# An antibody Fv against a mycobacterial Aha1-family protein

The surface this antibody covers is a patch of helices and loops, rich in arginine and dotted with acidic side chains. It belongs to an Activator of Hsp90 ATPase 1 family protein from Mycobacteriales, and the sequence shown may be one domain of it. Every structure and outcome here comes from prediction, with nothing measured experimentally.

Target: MFEIERDRTAVELDMFMAASPETVWRALTEPDLMERWCARPVGLRAQVGSTFILEIPSDPPGEVSCEVVTADPARRFTHSYTDLRAARPMRWMVDFTLVPEGTGTRVLLVFSGFDIDDRQQAFARNAVERGWSRTLFPRLGAVVADLAG

Starting design: VH: DVQLQESGPSLVKPSQTLSLTCSVTGDSITRGSWSWIRKFPGNRLEYMGYVDSRGFTYYNPSLKSRISITRDTSKNQYYLDLNSVTTEDTATYYCANDKGDYWGQGTLVTVSA VL: DIVLTQSPATLSVTPGNSVSLSCRASQSVRDYLHWYQQKSHESPRLLIKAANTRVSGIPSRFSGSGSGTDFTLSINSVETEDFGMYFCQQDYDEPVTFGGGTKLEIK

Here is the predicted structure of the unmutated complex.
């Protein structure tokens, strides 16, 4: 059997937003705006090599350490994602790519690096997909729409 | 050819610890993840947990306070300890690689006074 | 916990006929649904992984279909060695759970 194996090491989502790539960039990189769709970051600067912390609303509360890897204004924002609650290292990557589409922007999200041979990471990959598709991506879209209007 | 075989007591008294060994031949337990599954009377299967290639464990939350899975790579064996057993723990216990390709024959453990 | 409901509980069939076994999940498990066979006095045997991928060495008369919440195991032209228990299993979300099983028996 030669079916192509599905890539279960990543979450890939996209959403069209009726706003300029510059507007989407603001929502992704400004702390006050990020607080509206995700969480208020501590130390966020859209500059390669800078670090910031996200507090995840969970029981118990989680902390995530992030390092900016790519900061190409209005085009691409990439950062690492290290779950500080984990008893063992779990480091993932978050990649936002902004593609002009008509008068708006197609936002591509790739959340990657899950070791699916580790069942905890396989469950985490699926939880990330649910959380982004059901909640975070729609909230980001709503913040972007508010900025555009 | 990968083979797994469970061993241990068939009778355990309530409140004691149920301890089982899985002996693996034909592959190293340092490759992949190795799990325990049990089948209750009435054909209900329960996934108990695993130990991975690095020695890290995952446990079914329903068992988390009572279960321990360990290994001895020099013997190519991994182990199940289930503490504070009751008659509800009577089941056939299986070891398997976590992907489910290879299973032991199963061993019936009865918990009775 | 994600509950897997298998139906029917028992399915009686004359060898040579085809059957379908159902597994319904209480919430979407996407394609993280696997099928096992267990004959009397034997260990479980993985038949189908990821909803529709037949494991190497499993006869082509076995096939799986479905995604999300509704899954089917089909056996074309049942053979006498196929009688036994069939279980579905999901590993989409914690904890890993199994269905209650379908017994396939001779009519």
């Amino acid at each position: 059997m030669f079916e192509i194996e599905r890539d279960r090491t990543a979450v890939e989502l996209d959403m069209f937003m009726a706003a300029s790539p510059e507007t989407v960039w603001r929502a992704l990189t400004e702390p006050d705006l990020m607080e509206r769709w995700c969480a208020r970051p501590v130390g966020l600067r859209a500059q390669v090599g800078s670090t910031f912390i996200l507090e995840i609303p969970s029981d118990p509360p989680g902390e995530v350490s992030c390092e900016v890897v790519t900061a190409d204004p209005a085009r691409r924002f990439t950062h690492s994602y290290t779950d500080l609650r984990a008893a063992r290292p779990m480091r993932w990557m978050v990649d936002f790519t902004l593609v002009p589409e008509g008068t708006g922007t197609r936002v591509l999200l790739v959340f990657s690096g899950f070791d699916i041979d580790d069942r905890q990471q396989a469950f985490a990959r699926n939880a990330v997909e649910r959380g982004w598709s059901r909640t975070l991506f729609p909230r980001l879209g709503a913040v972007v729409a508010d900025l555009a209007g | 050819d990968v083979q797994l075989q469970e061993s241990g007591p068939s009778l355990v008294k309530p409140s004691q610890t149920l301890s089982l060994t899985c002996s693996v031949t034909g592959d190293s337990i340092t490759r992949g993840s190795w799990s325990w599954i049990r089948k209750f009377p009435g054909n209900r299967l329960e996934y108990m947990g695993y130990v991975d290639s690095r020695g890290f464990t995952y446990y079914n939350p329903s068992l988390k306070s009572r279960i321990s899975i360990t290994r001895d790579t020099s013997k190519n064996q991994y182990y199940l300890d289930l503490n504070s057993v009751t008659t509800e723990d009577t089941a056939t216990y299986y070891c398997a690689n976590d992907k489910g390709d290879y299973w032991g024959q199963g061993t019936l453990v009865t918990v009775s006074a | 916990d994600i509950v897997l409901t298998q139906s029917p509980a028992t399915l009686s069939v004359t060898p040579g006929n085809s059957v379908s076994l159902s597994c319904r999940a209480s919430q979407s498990v996407r394609d993280y649904l696997h099928w096992y066979q267990q004959k009397s006095h034997e260990s479980p045997r993985l038949l189908i992984k990821a909803a529709n991928t037949r494991v190497s060495g499993i006869p082509s008369r076995f096939s799986g279909s479905g995604s999300g919440t509704d899954f089917t195991l089909s056996i074309n032209s049942v053979e006498t060695e196929d009688f036994g228990m069939y279980f579905c299993q999901q590993d989409y979300d914690e904890p890993v759970t199994f269905g209650g099983g379908t017994k396939l028996e001779i009519k």

Numbering runs sequentially along each chain. Antibody residues are always marked heavy or light, and all others belong to the target.

In the starting model, the heavy chain meets the loop residues Arg88 and Asp118. The light chain reaches Arg8 in another loop and the helical residues Asn126, Glu129 and Arg130, while both chains contact Arg119 and Phe123. Each variant is made from the best design so far and compared with it.

## Charge pairs across the interface

The variant with heavy R54D and light D31E/Y32R scores far below the starting design. Heavy Arg54 forms a salt bridge with Asp118, which an aspartate would tend to repel. Light Asp31 pairs with Arg8, and light Tyr32 rests against Arg8 and hydrogen bonds to Asn126, so an arginine in place of that ring brings like charges together. The variant has no reliable pose, leaving these explanations as inferences.

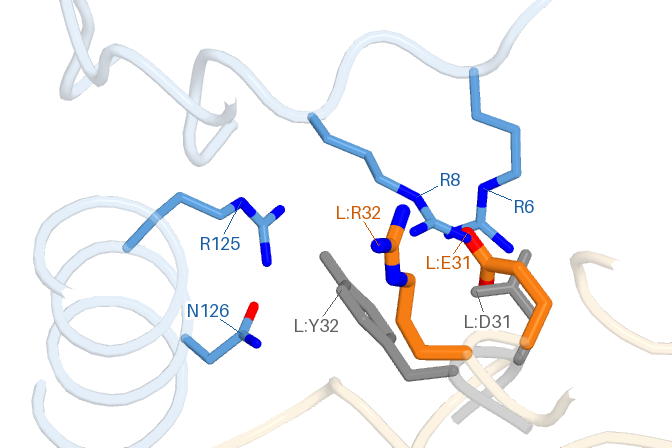
Light D31E/Y32R laid onto the earlier pose near Arg6, Arg8, Arg125 and Asn126, with old side chains gray, new ones orange and target residues blue. Dashes in these pictures mark polar contacts in a single prediction; only those that persist from model to model count as bonds in the text.

Heavy F56T/K99M with light E94L is predicted to be highly damaging. Heavy Phe56 lies against Arg88, light Glu94 against Phe123, and heavy Lys99 grazes Asp117. The model cannot place this variant with confidence. Threonine lacks the flat face that an aromatic ring offers an arginine, which may account for part of the loss.

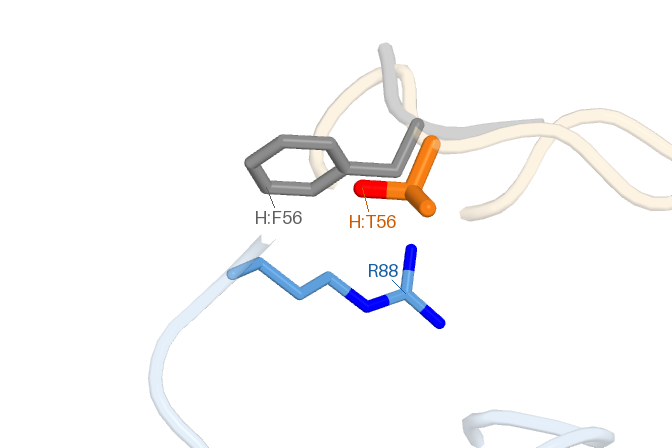
Heavy F56T laid onto the earlier pose beside Arg88.

With light D31M/D91L, predicted binding is much weaker. The two aspartates form salt bridges with Arg8 and Arg119, respectively, and their hydrophobic replacements cannot balance either charge. No dependable binding geometry emerges.

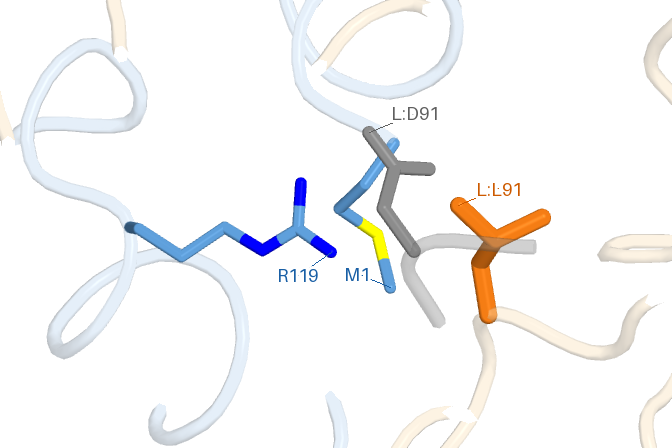
Light D91L with Met1 and Arg119 of the target.

## The helical face and Arg119

Light R30W/Y92N comes out far behind in the prediction. Light Arg30 sits near the like charge of Arg125 but pairs with Glu129, and tryptophan removes both interactions. Light Tyr92 lies along Asn126 and Arg130, where asparagine offers less surface. The pose is uncertain, and neither mutation can be singled out.

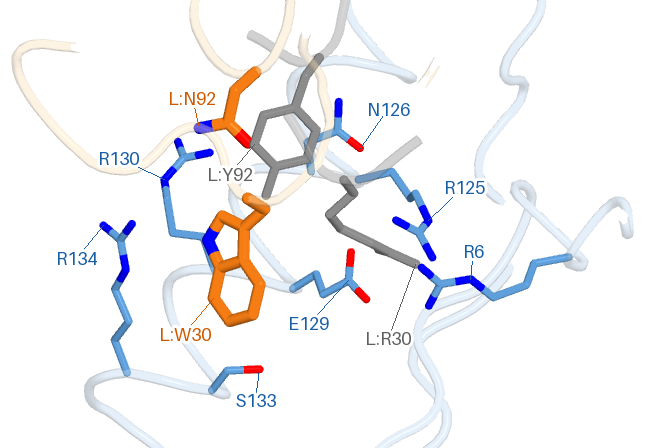
Light R30W/Y92N with Arg125, Asn126, Glu129 and Arg130 among the surrounding residues.

Light D31N/D91R also scores far below the starting design, without a trustworthy pose. Asparagine neutralizes the partner of Arg8, while arginine reverses the charge facing Arg119. The reversal seems the harsher change, since it could turn a salt bridge into a repulsion.

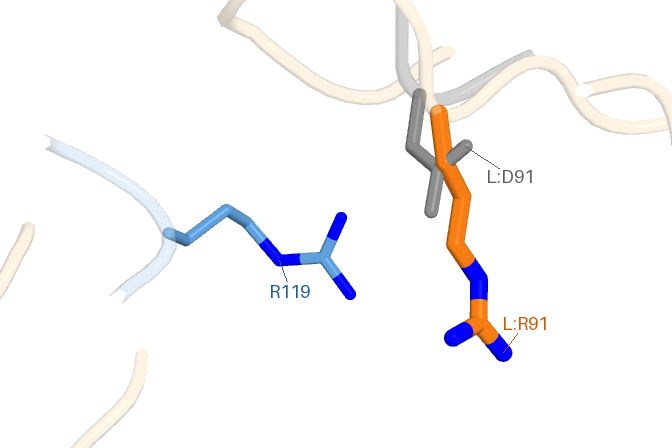
Light D91R laid onto the earlier pose next to Arg119.

Predicted binding is far weaker for heavy Y50E with light V96Y. Heavy Tyr50 hydrogen bonds to Asp118 and to the backbone of Arg119, and both it and light Val96 lie against Arg119. Glutamate would put a negative charge near Asp118, and tyrosine may crowd the space that valine fills. The model leaves the new arrangement unresolved.

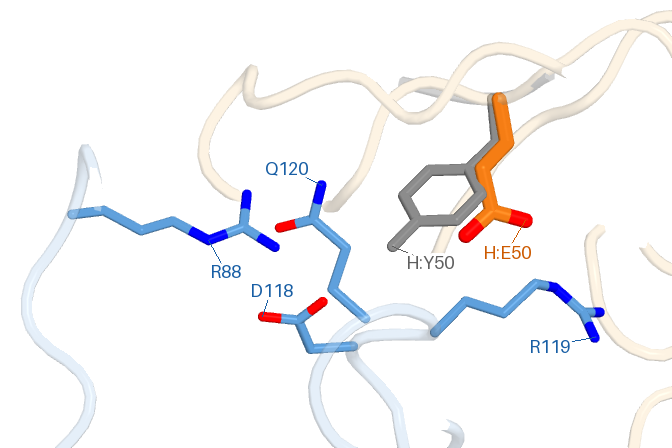
Heavy Y50E laid onto the earlier pose among Arg88, Asp118, Arg119 and Gln120.

Combining heavy R54K/Y58P with light V96A is predicted to be severely damaging. Lysine keeps the charge that pairs with Asp118, though with fewer hydrogen-bonding options. Alanine offers Arg119 less contact, and proline replaces a ring lying against Arg119 and Phe123. Proline also restricts the backbone, a possible reason why no firm pose is found.

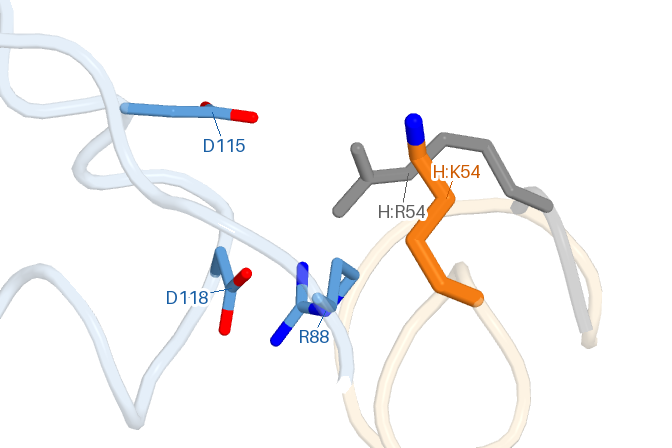
Heavy R54K with Arg88, Asp115 and Asp118.

Light Y32L/Y92L falls far behind in the prediction, again with an uncertain placement. Both tyrosines contact Asn126, and they also touch Arg8 and Arg130, respectively. Leucine preserves hydrophobic bulk but has no polar group, suggesting that bulk alone is a poor match for these neighbors.

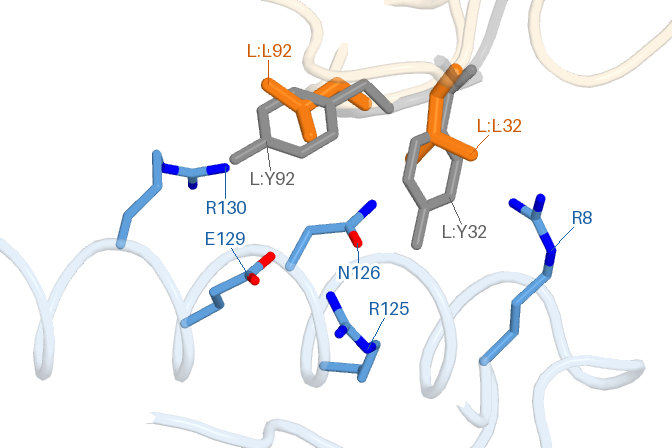
Light Y32L/Y92L near Arg8, Arg125, Asn126, Glu129 and Arg130.

For heavy S33V with light D31N/D91A, predicted binding is much weaker. Heavy Ser33 only brushes Asp117, while the light-chain mutations remove the charges paired with Arg8 and Arg119. There is no reliable pose to inspect. Leucine, arginine and alanine at light 91 have now all appeared in low-scoring variants, although always alongside a change at light 31.

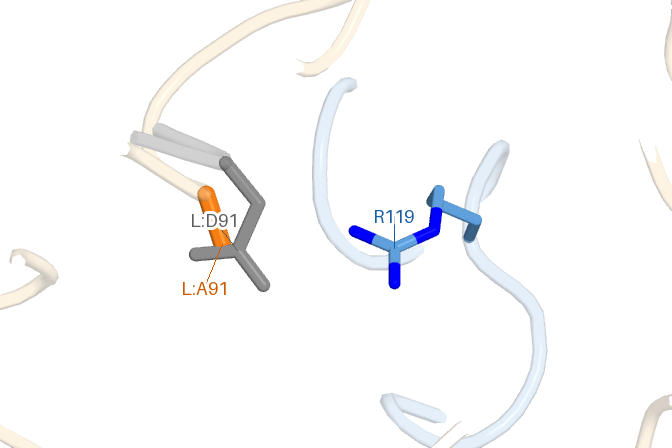
Light D91A laid onto the earlier pose beside Arg119.

Heavy D98Q with light Y32R/V96I scores well below the starting design, a large drop that leaves the pose in doubt. Heavy Asp98 holds Arg119 through a salt bridge and a backbone hydrogen bond, and glutamine cannot supply the charge. Isoleucine adds bulk beside the same arginine, while light Arg32 again puts positive charge near Arg8.

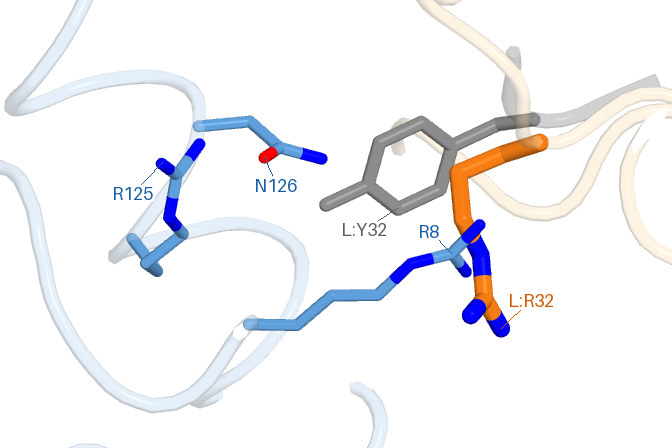
Light Y32R laid onto the earlier pose near Arg8, Arg125 and Asn126.

## Around Arg130 and the edges of the site

Heavy Y58D with light D31G/Y92E scores above the starting design. Light Glu92 keeps the tyrosine's contact and backbone hydrogen bond with Asn126, and adds a salt bridge and a backbone hydrogen bond to Arg130. An acid plausibly suits this arginine better than the neutral residues tried here. Light Gly31 makes no persistent contact, and heavy Asp58 gives up Arg119 and Phe123 to skim Arg88 and Gln120.

Elsewhere, heavy Ser33, Tyr50 and Arg54 gain hydrogen bonds to the Asp117 backbone, Arg88 and the Pro89 backbone, respectively. Heavy Tyr50 loses its bond to the Arg119 backbone, light Tyr32 stops resting on Arg8, and light Arg30 escapes the like charge of Arg125. Credit cannot be divided among the mutations, but light Asp31 and heavy Tyr58 prove dispensable in this combination. All three mutations are carried forward in the best design so far.

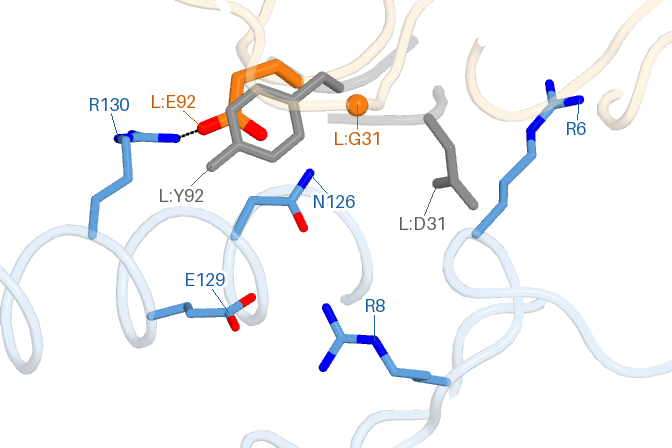
Light D31G/Y92E with Arg6, Arg8, Asn126, Glu129 and Arg130.

Heavy D58P with light S28Y comes out far behind that design in the prediction. Heavy Asp58 touches Arg88 and Gln120 only lightly, as light Ser28 does Arg134, so the contacts explain little. The variant has no secure pose. As with the earlier proline at heavy 58, backbone strain is a possibility.

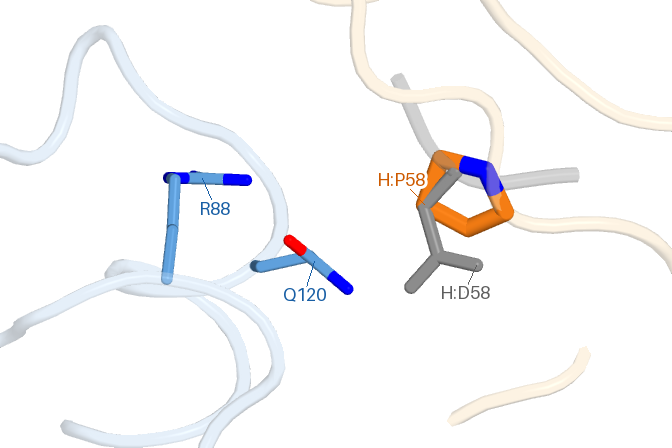
Heavy D58P near Arg88 and Gln120.

Heavy G32N with light T53E is predicted to be strongly damaging. Heavy Asn32 loses the glycine's faint contact with Asp117, and light Glu53 exchanges a glancing contact with Phe2 for a place near the like charge of Glu5. Heavy Lys99 loses its bonds to Arg6 and Asp7, heavy Thr57 loses its backbone bond to Arg88, and light Arg30 is again near Arg125. Repulsion at the edge may be unsettling the wider interface.

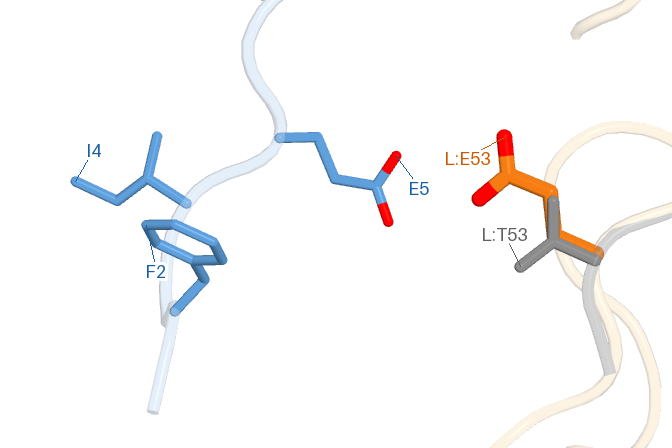
Light T53E beside Phe2, Ile4 and Glu5.

Heavy G32K with light D93Y is predicted to be advantageous. Light Tyr93 trades the aspartate's salt bridge with Arg130 for a hydrogen bond and close packing against it. Because light Glu92 already pairs with that arginine, a ring may be more useful here than another acid. Heavy Lys32 still only grazes Asp117, but neighboring heavy Ser33 now fits against it and gains hydrogen bonds. Either mutation could be responsible, and both are kept in the best design so far.

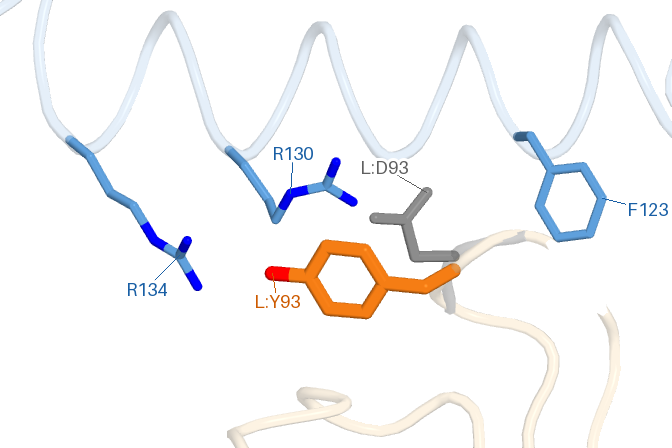
Light D93Y with Phe123, Arg130 and Arg134.

## The Asp117 loop and the residues around Arg6

Predicted binding becomes far weaker with heavy S33R/D98M and light Y93Q, and the pose is unreliable. Arginine complements Asp117 in charge but may be too large for the close hydrogen bonding of heavy Ser33. Methionine removes the salt bridge from heavy Asp98 to Arg119, and glutamine takes away the ring lying against Arg130.

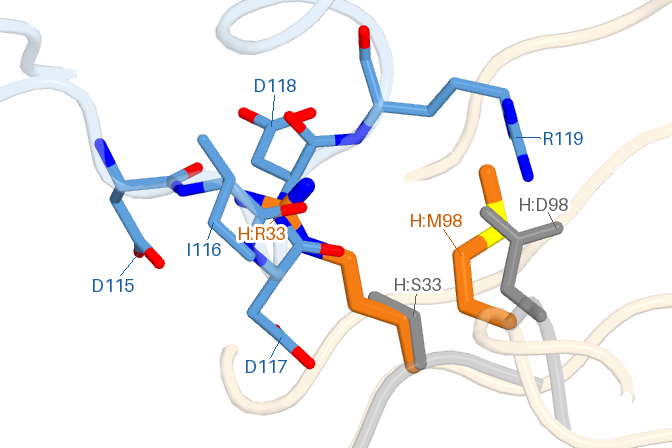
Heavy S33R/D98M laid onto the earlier pose along Asp115, Ile116, Asp117, Asp118 and Arg119.

Heavy D98W with light Y32H/E94L scores far below the best design so far. In that design, light Tyr32 nestles among Glu5, Arg6, Arg125 and Asn126, hydrogen bonding to Arg8, Asn126 and the Glu5 backbone. The shorter histidine may not span these partners. Tryptophan removes an acid from Arg119, and leucine changes the residue lying against Phe123. Without a convincing pose, the effects cannot be separated.

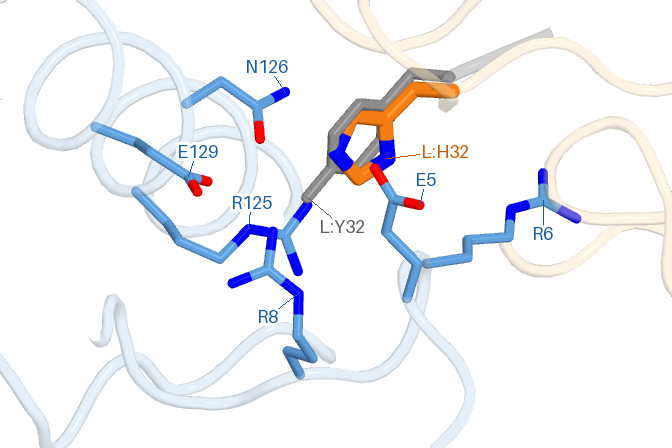
Light Y32H laid onto the earlier pose among Glu5, Arg6, Arg8, Arg125, Asn126 and Glu129.

Heavy Y50L with light H34Y comes out behind by a wide margin in the prediction. Heavy Leu50 still touches Arg119 but loses the tyrosine's hydrogen bonds to Arg88, Asp118 and the Gln120 backbone. Light Tyr34 merely brushes Arg8, whereas histidine lies against Arg6 and hydrogen bonds to it. Heavy Ser33 also loses much of its hold on Asp117, and light Arg30 comes near Arg125 and Arg130. A new contact between light Ala50 and Glu5 apparently does not compensate.

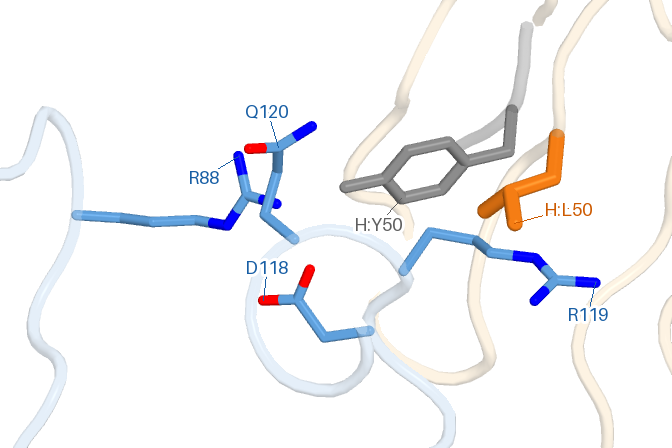
Heavy Y50L with Arg88, Asp118, Arg119 and Gln120.

## What the target wants from a binder

The best design overall carries heavy G32K/Y58D and light D31G/Y92E/D93Y. It scores far above the starting design, and its interface is predicted with confidence.

Final design: VH: DVQLQESGPSLVKPSQTLSLTCSVTGDSITRKSWSWIRKFPGNRLEYMGYVDSRGFTDYNPSLKSRISITRDTSKNQYYLDLNSVTTEDTATYYCANDKGDYWGQGTLVTVSA VL: DIVLTQSPATLSVTPGNSVSLSCRASQSVRGYLHWYQQKSHESPRLLIKAANTRVSGIPSRFSGSGSGTDFTLSINSVETEDFGMYFCQQDEYEPVTFGGGTKLEIK

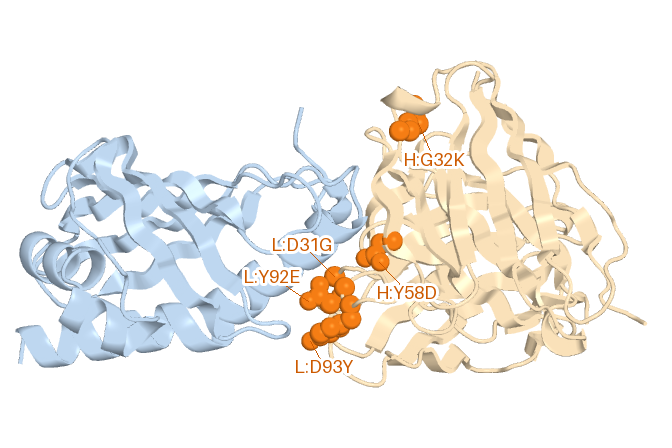
The final complex, with the target pale blue, the binder pale orange and side chains that differ from the start shown as orange spheres.

Since no mutation is tested alone, the advice rests on combinations and modelled contacts. The predictions favor meeting the target's arginines with both acids and rings. Arg119 pairs with heavy Asp98 and light Asp91, with heavy Tyr47, heavy Tyr50 and the compact light Val96 around it. Arg130 takes an acid at light 92 and a tyrosine at light 93, and Arg88 lies against heavy Phe56.

The predictions also favor well-placed hydrogen-bonding side chains: tyrosine at heavy 50 for Arg88 and Asp118, tyrosine at light 32 for Arg8 and Asn126, histidine at light 34 for Arg6, and small serines at heavy 33 and 53 for Asp117. Positive charges belong opposite the target's acids, with heavy Arg54 at Asp118, heavy Lys99 at Asp7 and light Arg30 at Glu129.

The predictions disfavor variants that remove the acids around Arg119, replace the tyrosines at heavy 50 or light 32, put proline at heavy 58 or bring an acid near Glu5. Not every salt bridge needs preserving, however: the best design gives up those of light Asp31 and Asp93 while gaining hydrogen bonds and close contacts across the site.